Side-chain swaps in a minibinder against a bacterial four helix bundle protein

The starting design is a helical minibinder of 76 residues, and in the prediction it has no settled position on its target, a four helix bundle protein from bacteria. All structures and binding outcomes described here are computed, not measured.

The target sequence is MPSDLKQRTKAFALRIIRLYSALPNTTVAQVLGKQILRSGTSVGAHYREAHRARSTAEFVSKLNGGLQELEETNYWLELLAESETIEPSRLNPLSQEAGELTAIFVTLVKNAKNNEPA

The starting binder sequence is QEIDYSKYSAEELKAAFKEAVEEGKKKGKLDKEVYWDVITAFLEHVGAAEEAGDDDLARRLRRDLRTMKRLASRVN

Computed backbone of the complex, before any changes:
């Protein structure tokens, strides 16, 4: 596994927390913000469970959970931008990192399946 | 004229934010770019206090942040 993926997903979670801390107190920002706060911080939790998996099936299951949280996080970022709660360019770095983490998780799942023939 | 809030102290950011809120009340709309620029610069101070382990300062700055956001919520 990449040596710093625990650190990288934690850093992502902390950036999500920082985003939430900056959001205004409007209803839209708070509802969407709490959703992204939950989904964005859960990515690292799923990765840490996958890291401790005792079978390929468990590993794949936990990483797929992380992929689901990344997809959800991307959706909340889209809604924050399109609701004009925050200017889209301020969200681009988080969206790019979510995409990169998604690609990494997909690769890890594919590699795990290839190493465990049916 | 562009203002670089990253060079402001936490107290200067609070003062700048209060001015932005007062201007927003006069215009009926808070400038979202000023909101975001000042708040993100202020969060750098919160983060620095947390990294330094200065718990009293971090707690005070987080309270200040909540107050700033509360004041902003009174403007459109």
């Amino acid at each position: 596994m990449p040596s710093d993926l625990k650190q990288r997903t934690k850093a992502f979670a902390l950036r999500i927390i920082r985003l939430y801390s900056a959001l205004p107190n409007t209803t839209v920002a708070q509802v969407l913000g709490k959703q992204i706060l939950r989904s964005g911080t859960s990515v690292g939790a799923h990765y840490r469970e996958a890291h401790r998996a005792r079978s390929t099936a468990e590993f794949v299951s936990k990483l797929n959970g992380g992929l689901q949280e990344l997809e959800e996080t991307n959706y909340w970022l889209e809604l924050l931008a399109e609701s004009e709660t925050i200017e889209p360019s301020r969200l681009n770095p988080l969206s790019q990192e979510a995409g990169e983490l998604t690609a990494i998780f997909v690769t890890l799942v594919k590699n795990a399946k290839n190493n465990e023939p049916a | 004229q562009e203002i670089d809030y990253s060079k402001y102290s936490a107290e200067e950011l609070k003062a700048a934010f209060k001015e932005a809120v007062e201007e927003g009340k006069k215009k009926g709309k808070l400038d979202k770019e000023v909101y975001w620029d000042v708040i993100t610069a202020f969060l750098e101070h919160v983060g620095a206090a947390e990294e330094a382990g200065d718990d009293d300062l971090a707690r005070r700055l987080r309270r200040d942040l909540r107050t700033m956001k509360r004041l902003a919520s009174r403007v459109n």

Each step makes one or two swaps in the best design so far, and a variant is carried forward only if it outranks that design.

The first step swaps glutamate 33 to aspartate in the binder's second helix, and the variant comes out ahead in the prediction. The binder can now be placed on the target, with Asp33 just brushing the target's Arg90. Aspartate keeps the negative charge on a side chain one carbon shorter, which may hold it more steadily near the arginine, although so light a contact hardly explains the whole gain. Asp33 is kept.

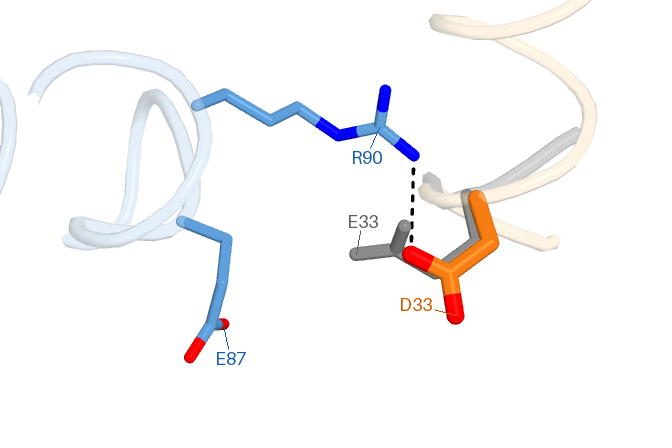
Glutamate 33 to aspartate, with the old side chain in gray, the new one in orange, and the target's Glu87 and Arg90 in blue. Dashes in these pictures mark polar contacts in a single prediction; a bond that most other predictions lack is treated as absent in the text.

Swapping tyrosine 8 to methionine in a loop, together with isoleucine 39 to glycine in the second helix, puts the design far behind in the prediction. The binder's Tyr8 has no lasting contact with the target, whereas its Ile39 rests on the target's Ala22. The variant cannot be placed reliably. Glycine removes a nonpolar side chain and tends to loosen a helix, making it the likelier cause, but the two swaps are not tested apart.

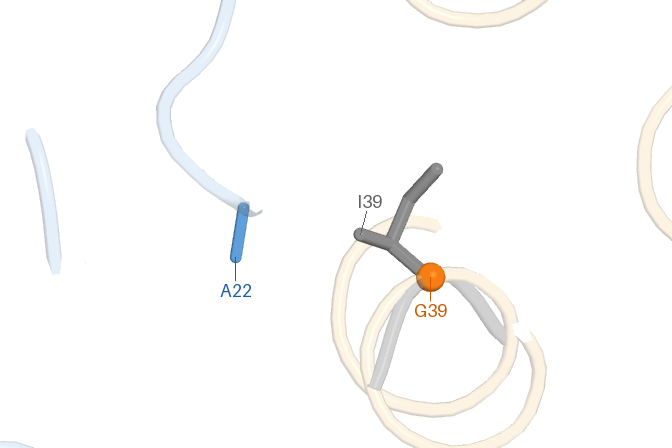
Isoleucine 39 to glycine beside the target's Ala22, with the variant laid onto the earlier design's pose.

With aspartate 33 swapped to glutamine, the design comes out far behind. Aspartate lies at the edge of the target's Arg90, while the glutamine variant has no dependable placement. Glutamine is neutral and about as long as the original glutamate, so the three residues together suggest that both a short side chain and a negative charge matter here.

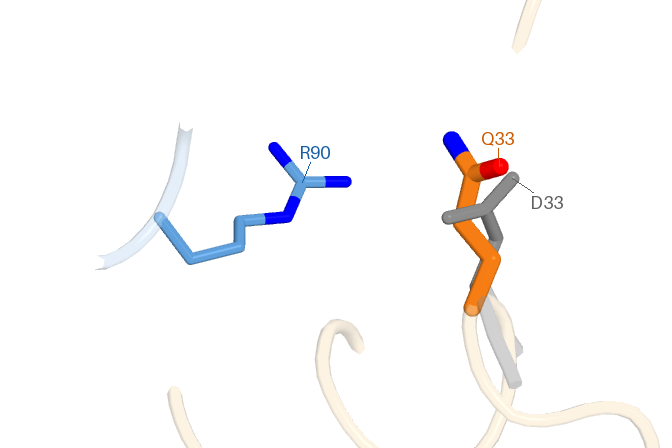
Aspartate 33 to glutamine, shown with the target's Arg90.

In the third helix, a swap of serine 73 to leucine leaves the variant behind in the prediction. Serine only grazes Asn25 in a target loop, and with leucine the binder's position becomes uncertain. A larger, nonpolar side chain may be a poor neighbor for that polar amide, though the contact is too faint to establish this.

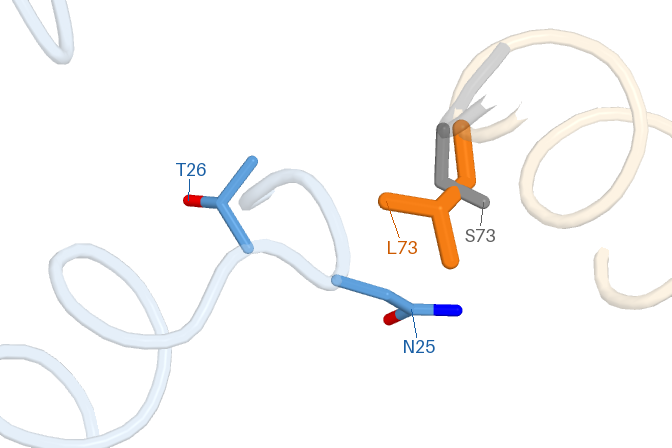
Serine 73 to leucine near the target's Asn25 and Thr26.

The next step swaps glutamate 44 to aspartate in the second helix and comes out ahead. Glutamate makes no consistent contact, but aspartate forms a salt bridge with Arg18 on a target helix. The backbone of the binder's Thr40, one turn away, also gains a hydrogen bond to that arginine. Since the charge is unchanged, the benefit is probably geometric, with the shorter acid holding Arg18 where both binder residues can reach it. Asp44 joins Asp33 in the best design so far.

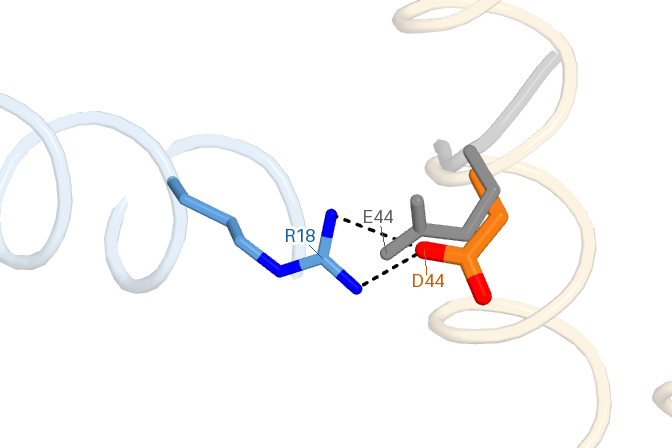
Glutamate 44 to aspartate, shown with the target's Arg18.

Two swaps in the second helix, tryptophan 36 to phenylalanine and threonine 40 to serine, together come out far behind in the prediction. Tryptophan lies against the target's Leu19, Ala22, Ile86 and Arg90, and the smaller phenylalanine ring keeps all of these except Leu19. Serine preserves the backbone hydrogen bond to the target's Arg18. Reduced aromatic packing is a plausible cause, but the loss of threonine's methyl group could also contribute.

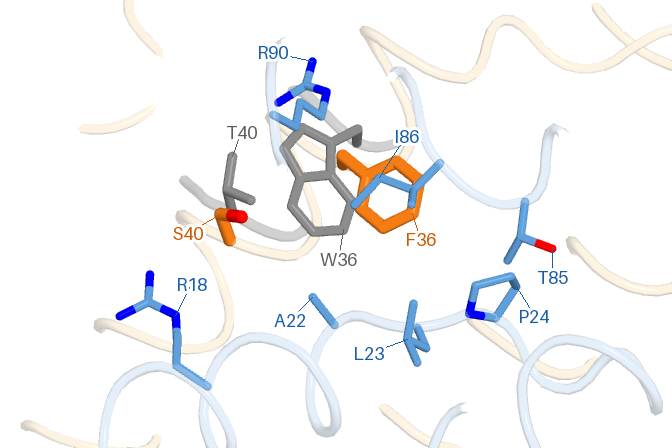
Tryptophan 36 to phenylalanine and threonine 40 to serine, among target residues including Arg18, Ala22, Ile86 and Arg90.

When aspartate 37 is swapped to serine, also in the second helix, the design falls far behind. Asp37 makes a salt bridge with the target's Arg90, and without it the prediction settles on no clear arrangement. Serine can form hydrogen bonds but carries no charge, which suggests that this ion pair helps to locate the binder.

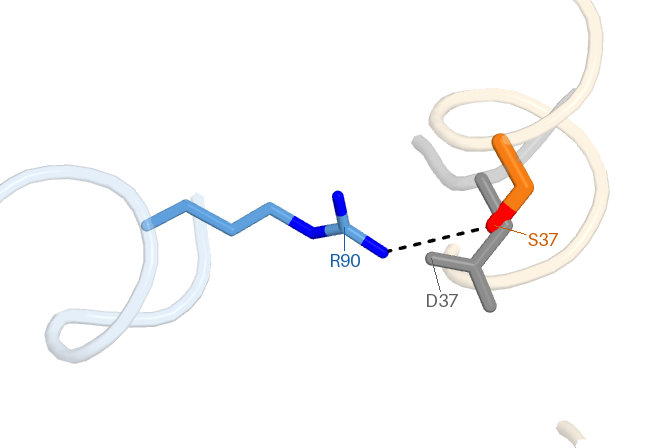
Aspartate 37 to serine beside the target's Arg90.

A step combining glycine 47 to glutamate in the second helix with arginine 70 to serine in the third comes out ahead in the prediction. Where glycine has no regular partner, glutamate lies along the target's Arg18 and forms a salt bridge with it. Position 70 only skims the target's Asn25, before and after. The contacts point to Glu47, which should also favor a helix more than glycine does, but neither swap is isolated. Both are carried forward.

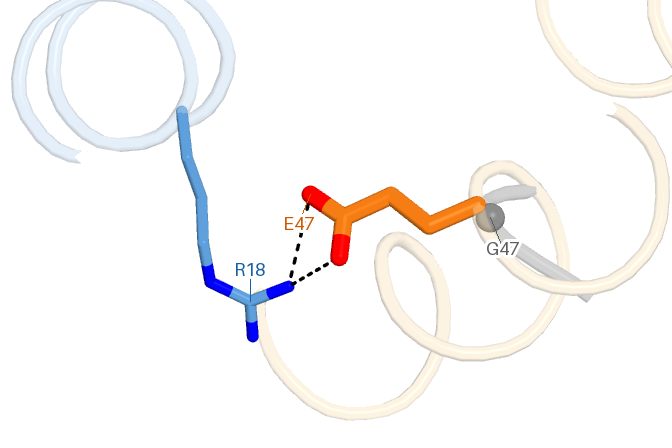
Glycine 47 to glutamate, shown with the target's Arg18.

Swapping lysine 69 to threonine in the third helix sends the design far behind. The lysine donates hydrogen bonds to the backbone of the target's Ser21 and Leu23 and leans on Asn25, where a target helix gives way to a loop. With threonine, no reliable complex emerges. Its short, branched side chain probably cannot span the distance to those backbone carbonyls.

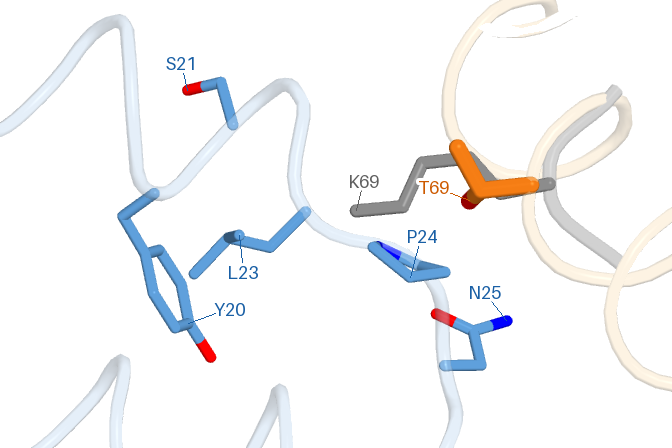
Lysine 69 to threonine, overlaid on the earlier design's pose near the target's Ser21, Leu23 and Asn25.

The variant carrying tyrosine 35 to leucine and aspartate 44 to asparagine, both in the second helix, comes out far behind in the prediction. Tyr35 hydrogen bonds to the backbone of the target's Ala22 and sits against Pro24, while the binder's Asp44 pairs with the target's Arg18. Leucine lacks the ring and hydroxyl, and asparagine lacks the charge. Either loss could explain why the variant has no well-defined position.

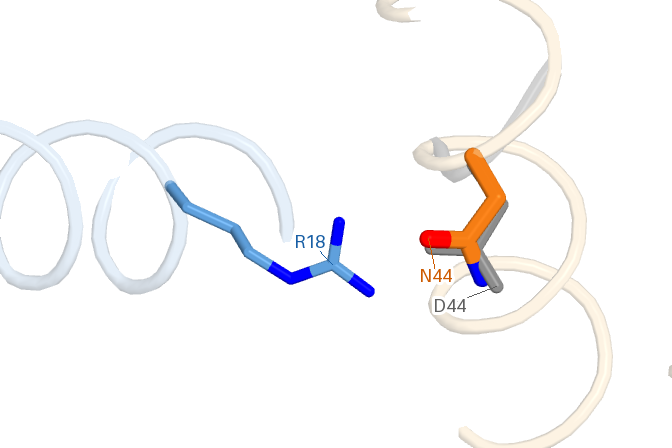
Aspartate 44 to asparagine beside the target's Arg18, with the variant set on the earlier design's pose.

A swap of lysine 69 to isoleucine also lands far behind. Lysine's hydrogen bonds to the target backbone at Ser21 and Leu23 depend on its terminal amine, and isoleucine offers only a shorter hydrocarbon chain. The binder's placement is again uncertain, so nonpolar bulk alone does not appear to replace that polar tip.

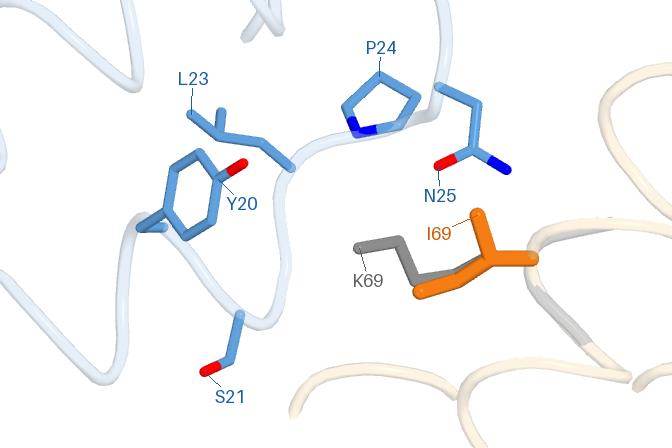
Lysine 69 to isoleucine on the earlier design's pose, with target residues including Ser21, Leu23 and Asn25.

Swapping tryptophan 36 to leucine and isoleucine 39 to methionine leaves the design far behind in the prediction. In the best design so far, Trp36 nestles among the target's Ala22, Leu23, Pro24, Ile86 and Arg90 and hydrogen bonds to the backbone of Thr85. The binder's Ile39 adds packing against Ala22. The variant finds no secure seat. Leucine cannot supply the broad ring or its NH group, and methionine is more flexible than isoleucine, so both may contribute.

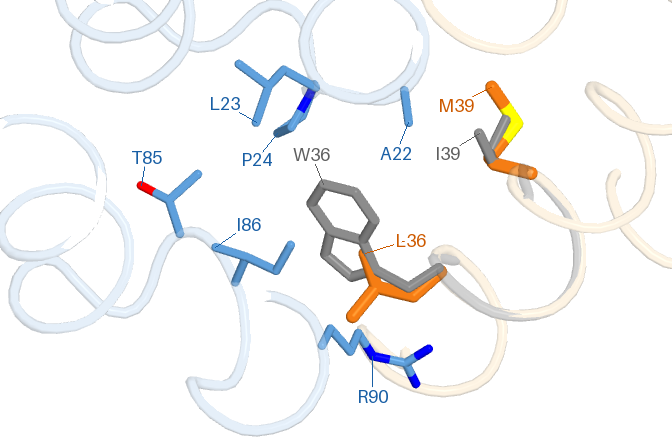
Tryptophan 36 to leucine and isoleucine 39 to methionine, laid onto the earlier design's pose by the target's Ala22, Pro24, Thr85 and Ile86.

With tyrosine 35 swapped to phenylalanine and threonine 40 to isoleucine, the variant comes out far behind. Each swap removes a hydroxyl, and the resulting binder cannot be positioned with confidence. Phenylalanine could still cover the target's Pro24 but cannot make tyrosine's hydrogen bond to the Ala22 backbone. Thr40 bonds to the target's Arg18 through its own backbone, so any harm from isoleucine would be indirect, perhaps through crowding. The two effects cannot be separated.

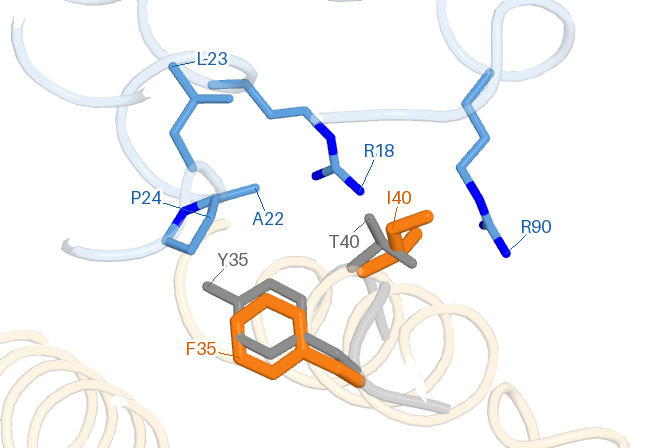
Tyrosine 35 to phenylalanine and threonine 40 to isoleucine on the earlier design's pose, near the target's Arg18, Ala22 and Pro24.

Another step pairs tryptophan 36 to threonine with glutamate 47 to tryptophan, and it falls far behind in the prediction. Threonine is much too small to reproduce the ring's packing between the target's Pro24 and Ile86, and tryptophan at position 47 cannot form a salt bridge with the target's Arg18. No trustworthy arrangement results, possibly because both ends of the contact surface are disturbed at once.

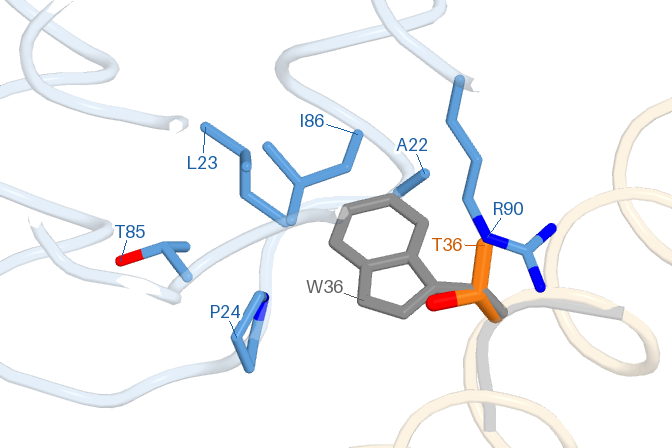
Tryptophan 36 to threonine, overlaid on the earlier design's pose among the target's Ala22, Pro24, Thr85, Ile86 and Arg90.

Swapping lysine 69 to tyrosine puts the variant far behind. In place of lysine's hold on the target's Ser21, Leu23 and Asn25, the prediction offers no definite complex. Tyrosine is long and can donate a hydrogen bond, but it is rigid and neutral. Taken with threonine and isoleucine, it suggests that this site suits a slender, flexible chain ending in a positive charge.

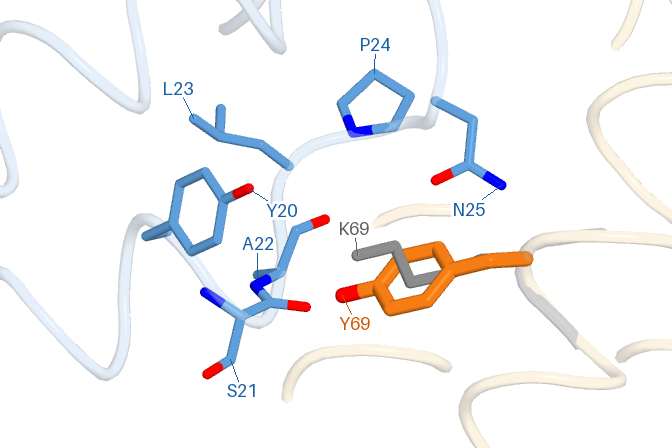
Lysine 69 to tyrosine, set on the earlier design's pose beside the target's residues from Tyr20 to Asn25.

Tryptophan 36 to phenylalanine, this time with leucine 43 to glutamine in the same helix, comes out far behind in the prediction. Leu43 presses against the target's Arg18, Ser21 and Ala22, a role for which polar glutamine is probably less suited. Phenylalanine cannot make tryptophan's hydrogen bond to the target's Thr85 backbone. The variant's position is unresolved, and because phenylalanine 36 features in an earlier setback, the cost of glutamine itself is unknown.

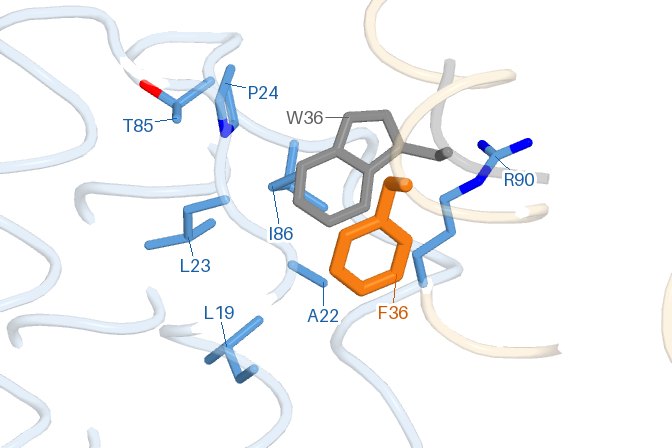
Tryptophan 36 to phenylalanine, with target residues including Leu19, Ala22, Thr85, Ile86 and Arg90.

A swap of aspartate 44 to glutamine leaves the design far behind. The salt bridge to the target's Arg18 dwindles to a glancing contact, and the arginine also loses its hydrogen bond with the binder's Thr40 backbone and its packing with Leu43. This supports the idea that a short acid positions Arg18 for its neighbors. It also fits the results for glutamate, which has the charge but is longer, and, less directly, for asparagine, which has the size but no charge.

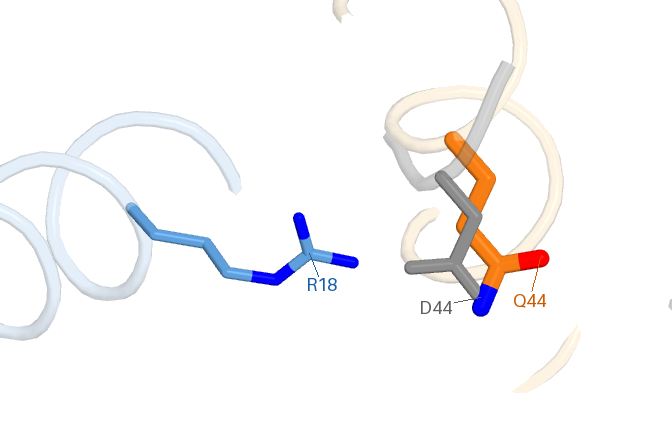
Aspartate 44 to glutamine, shown with the target's Arg18.

Swapping threonine 40 to lysine, along with arginine 62 to asparagine in the third helix, gives a variant that comes out far behind in the prediction. Beforehand, the Thr40 backbone bonds to the target's Arg18, and Arg62 scarcely reaches the target's Ser21. Afterward, the binder has no clear placement. A lysine so near Arg18 may repel it or compete for the surrounding acids, though an effect of the second swap cannot be excluded.

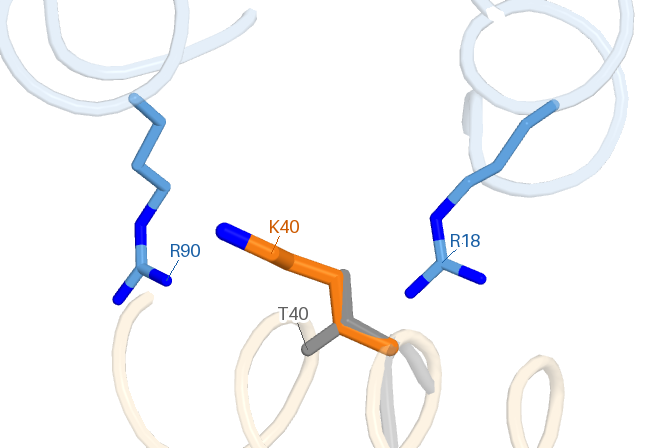
Threonine 40 to lysine on the earlier design's pose, with the target's Arg18 and Arg90.

The best design overall carries glutamate 33 to aspartate, glutamate 44 to aspartate, glycine 47 to glutamate and arginine 70 to serine. It comes out far ahead of the starting design in the prediction, and its interface is modelled with confidence.

Its sequence is QEIDYSKYSAEELKAAFKEAVEEGKKKGKLDKDVYWDVITAFLDHVEAAEEAGDDDLARRLRRDLRTMKSLASRVN

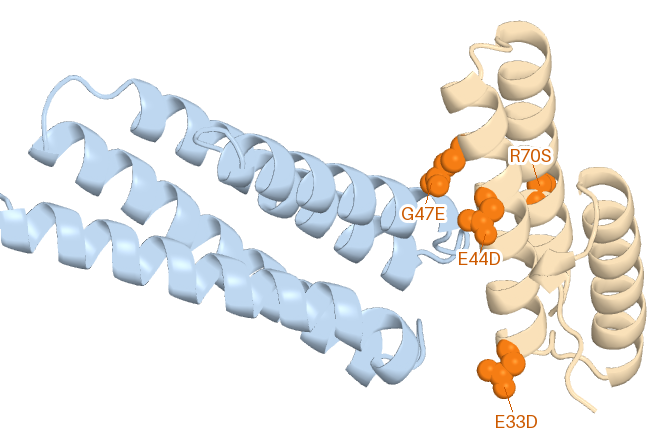
The whole final complex, with the target in pale blue, the binder in pale orange, and the side chains that differ from the start as orange spheres.

Against this target, the predictions favor a binder helix that presents acids to two arginines, with aromatic and nonpolar side chains between them. The binder's Asp33 and Asp37 form salt bridges with the target's Arg90, although Asp33 also sits near the like charge of the target's Glu87. Farther along, Asp44 and Glu47 pair with the target's Arg18, supported by the backbone of Thr40. Length matters as well as charge, since aspartate is preferred to glutamate at both 33 and 44.

For packing, the predictions favor tryptophan at 36 and tyrosine at 35, each combining a ring with a hydrogen bond to the target backbone, and aliphatic side chains at 39 and 43 over the target's Ala22. These preferences, like that for threonine at 40, rest on paired swaps and are individually less certain. Single swaps support lysine at 69, which reaches from the third helix to the target backbone at Ser21 and Leu23. The binder's Lys32 similarly bonds to the backbone of the target's Glu84, but is untested. The changes to avoid, as far as predicted binding goes, are neutralizing the acids, replacing Lys69 and placing leucine at 73, and probably also shrinking the aromatic residues, putting glycine at 39 or bringing a positive charge next to the target's Arg18.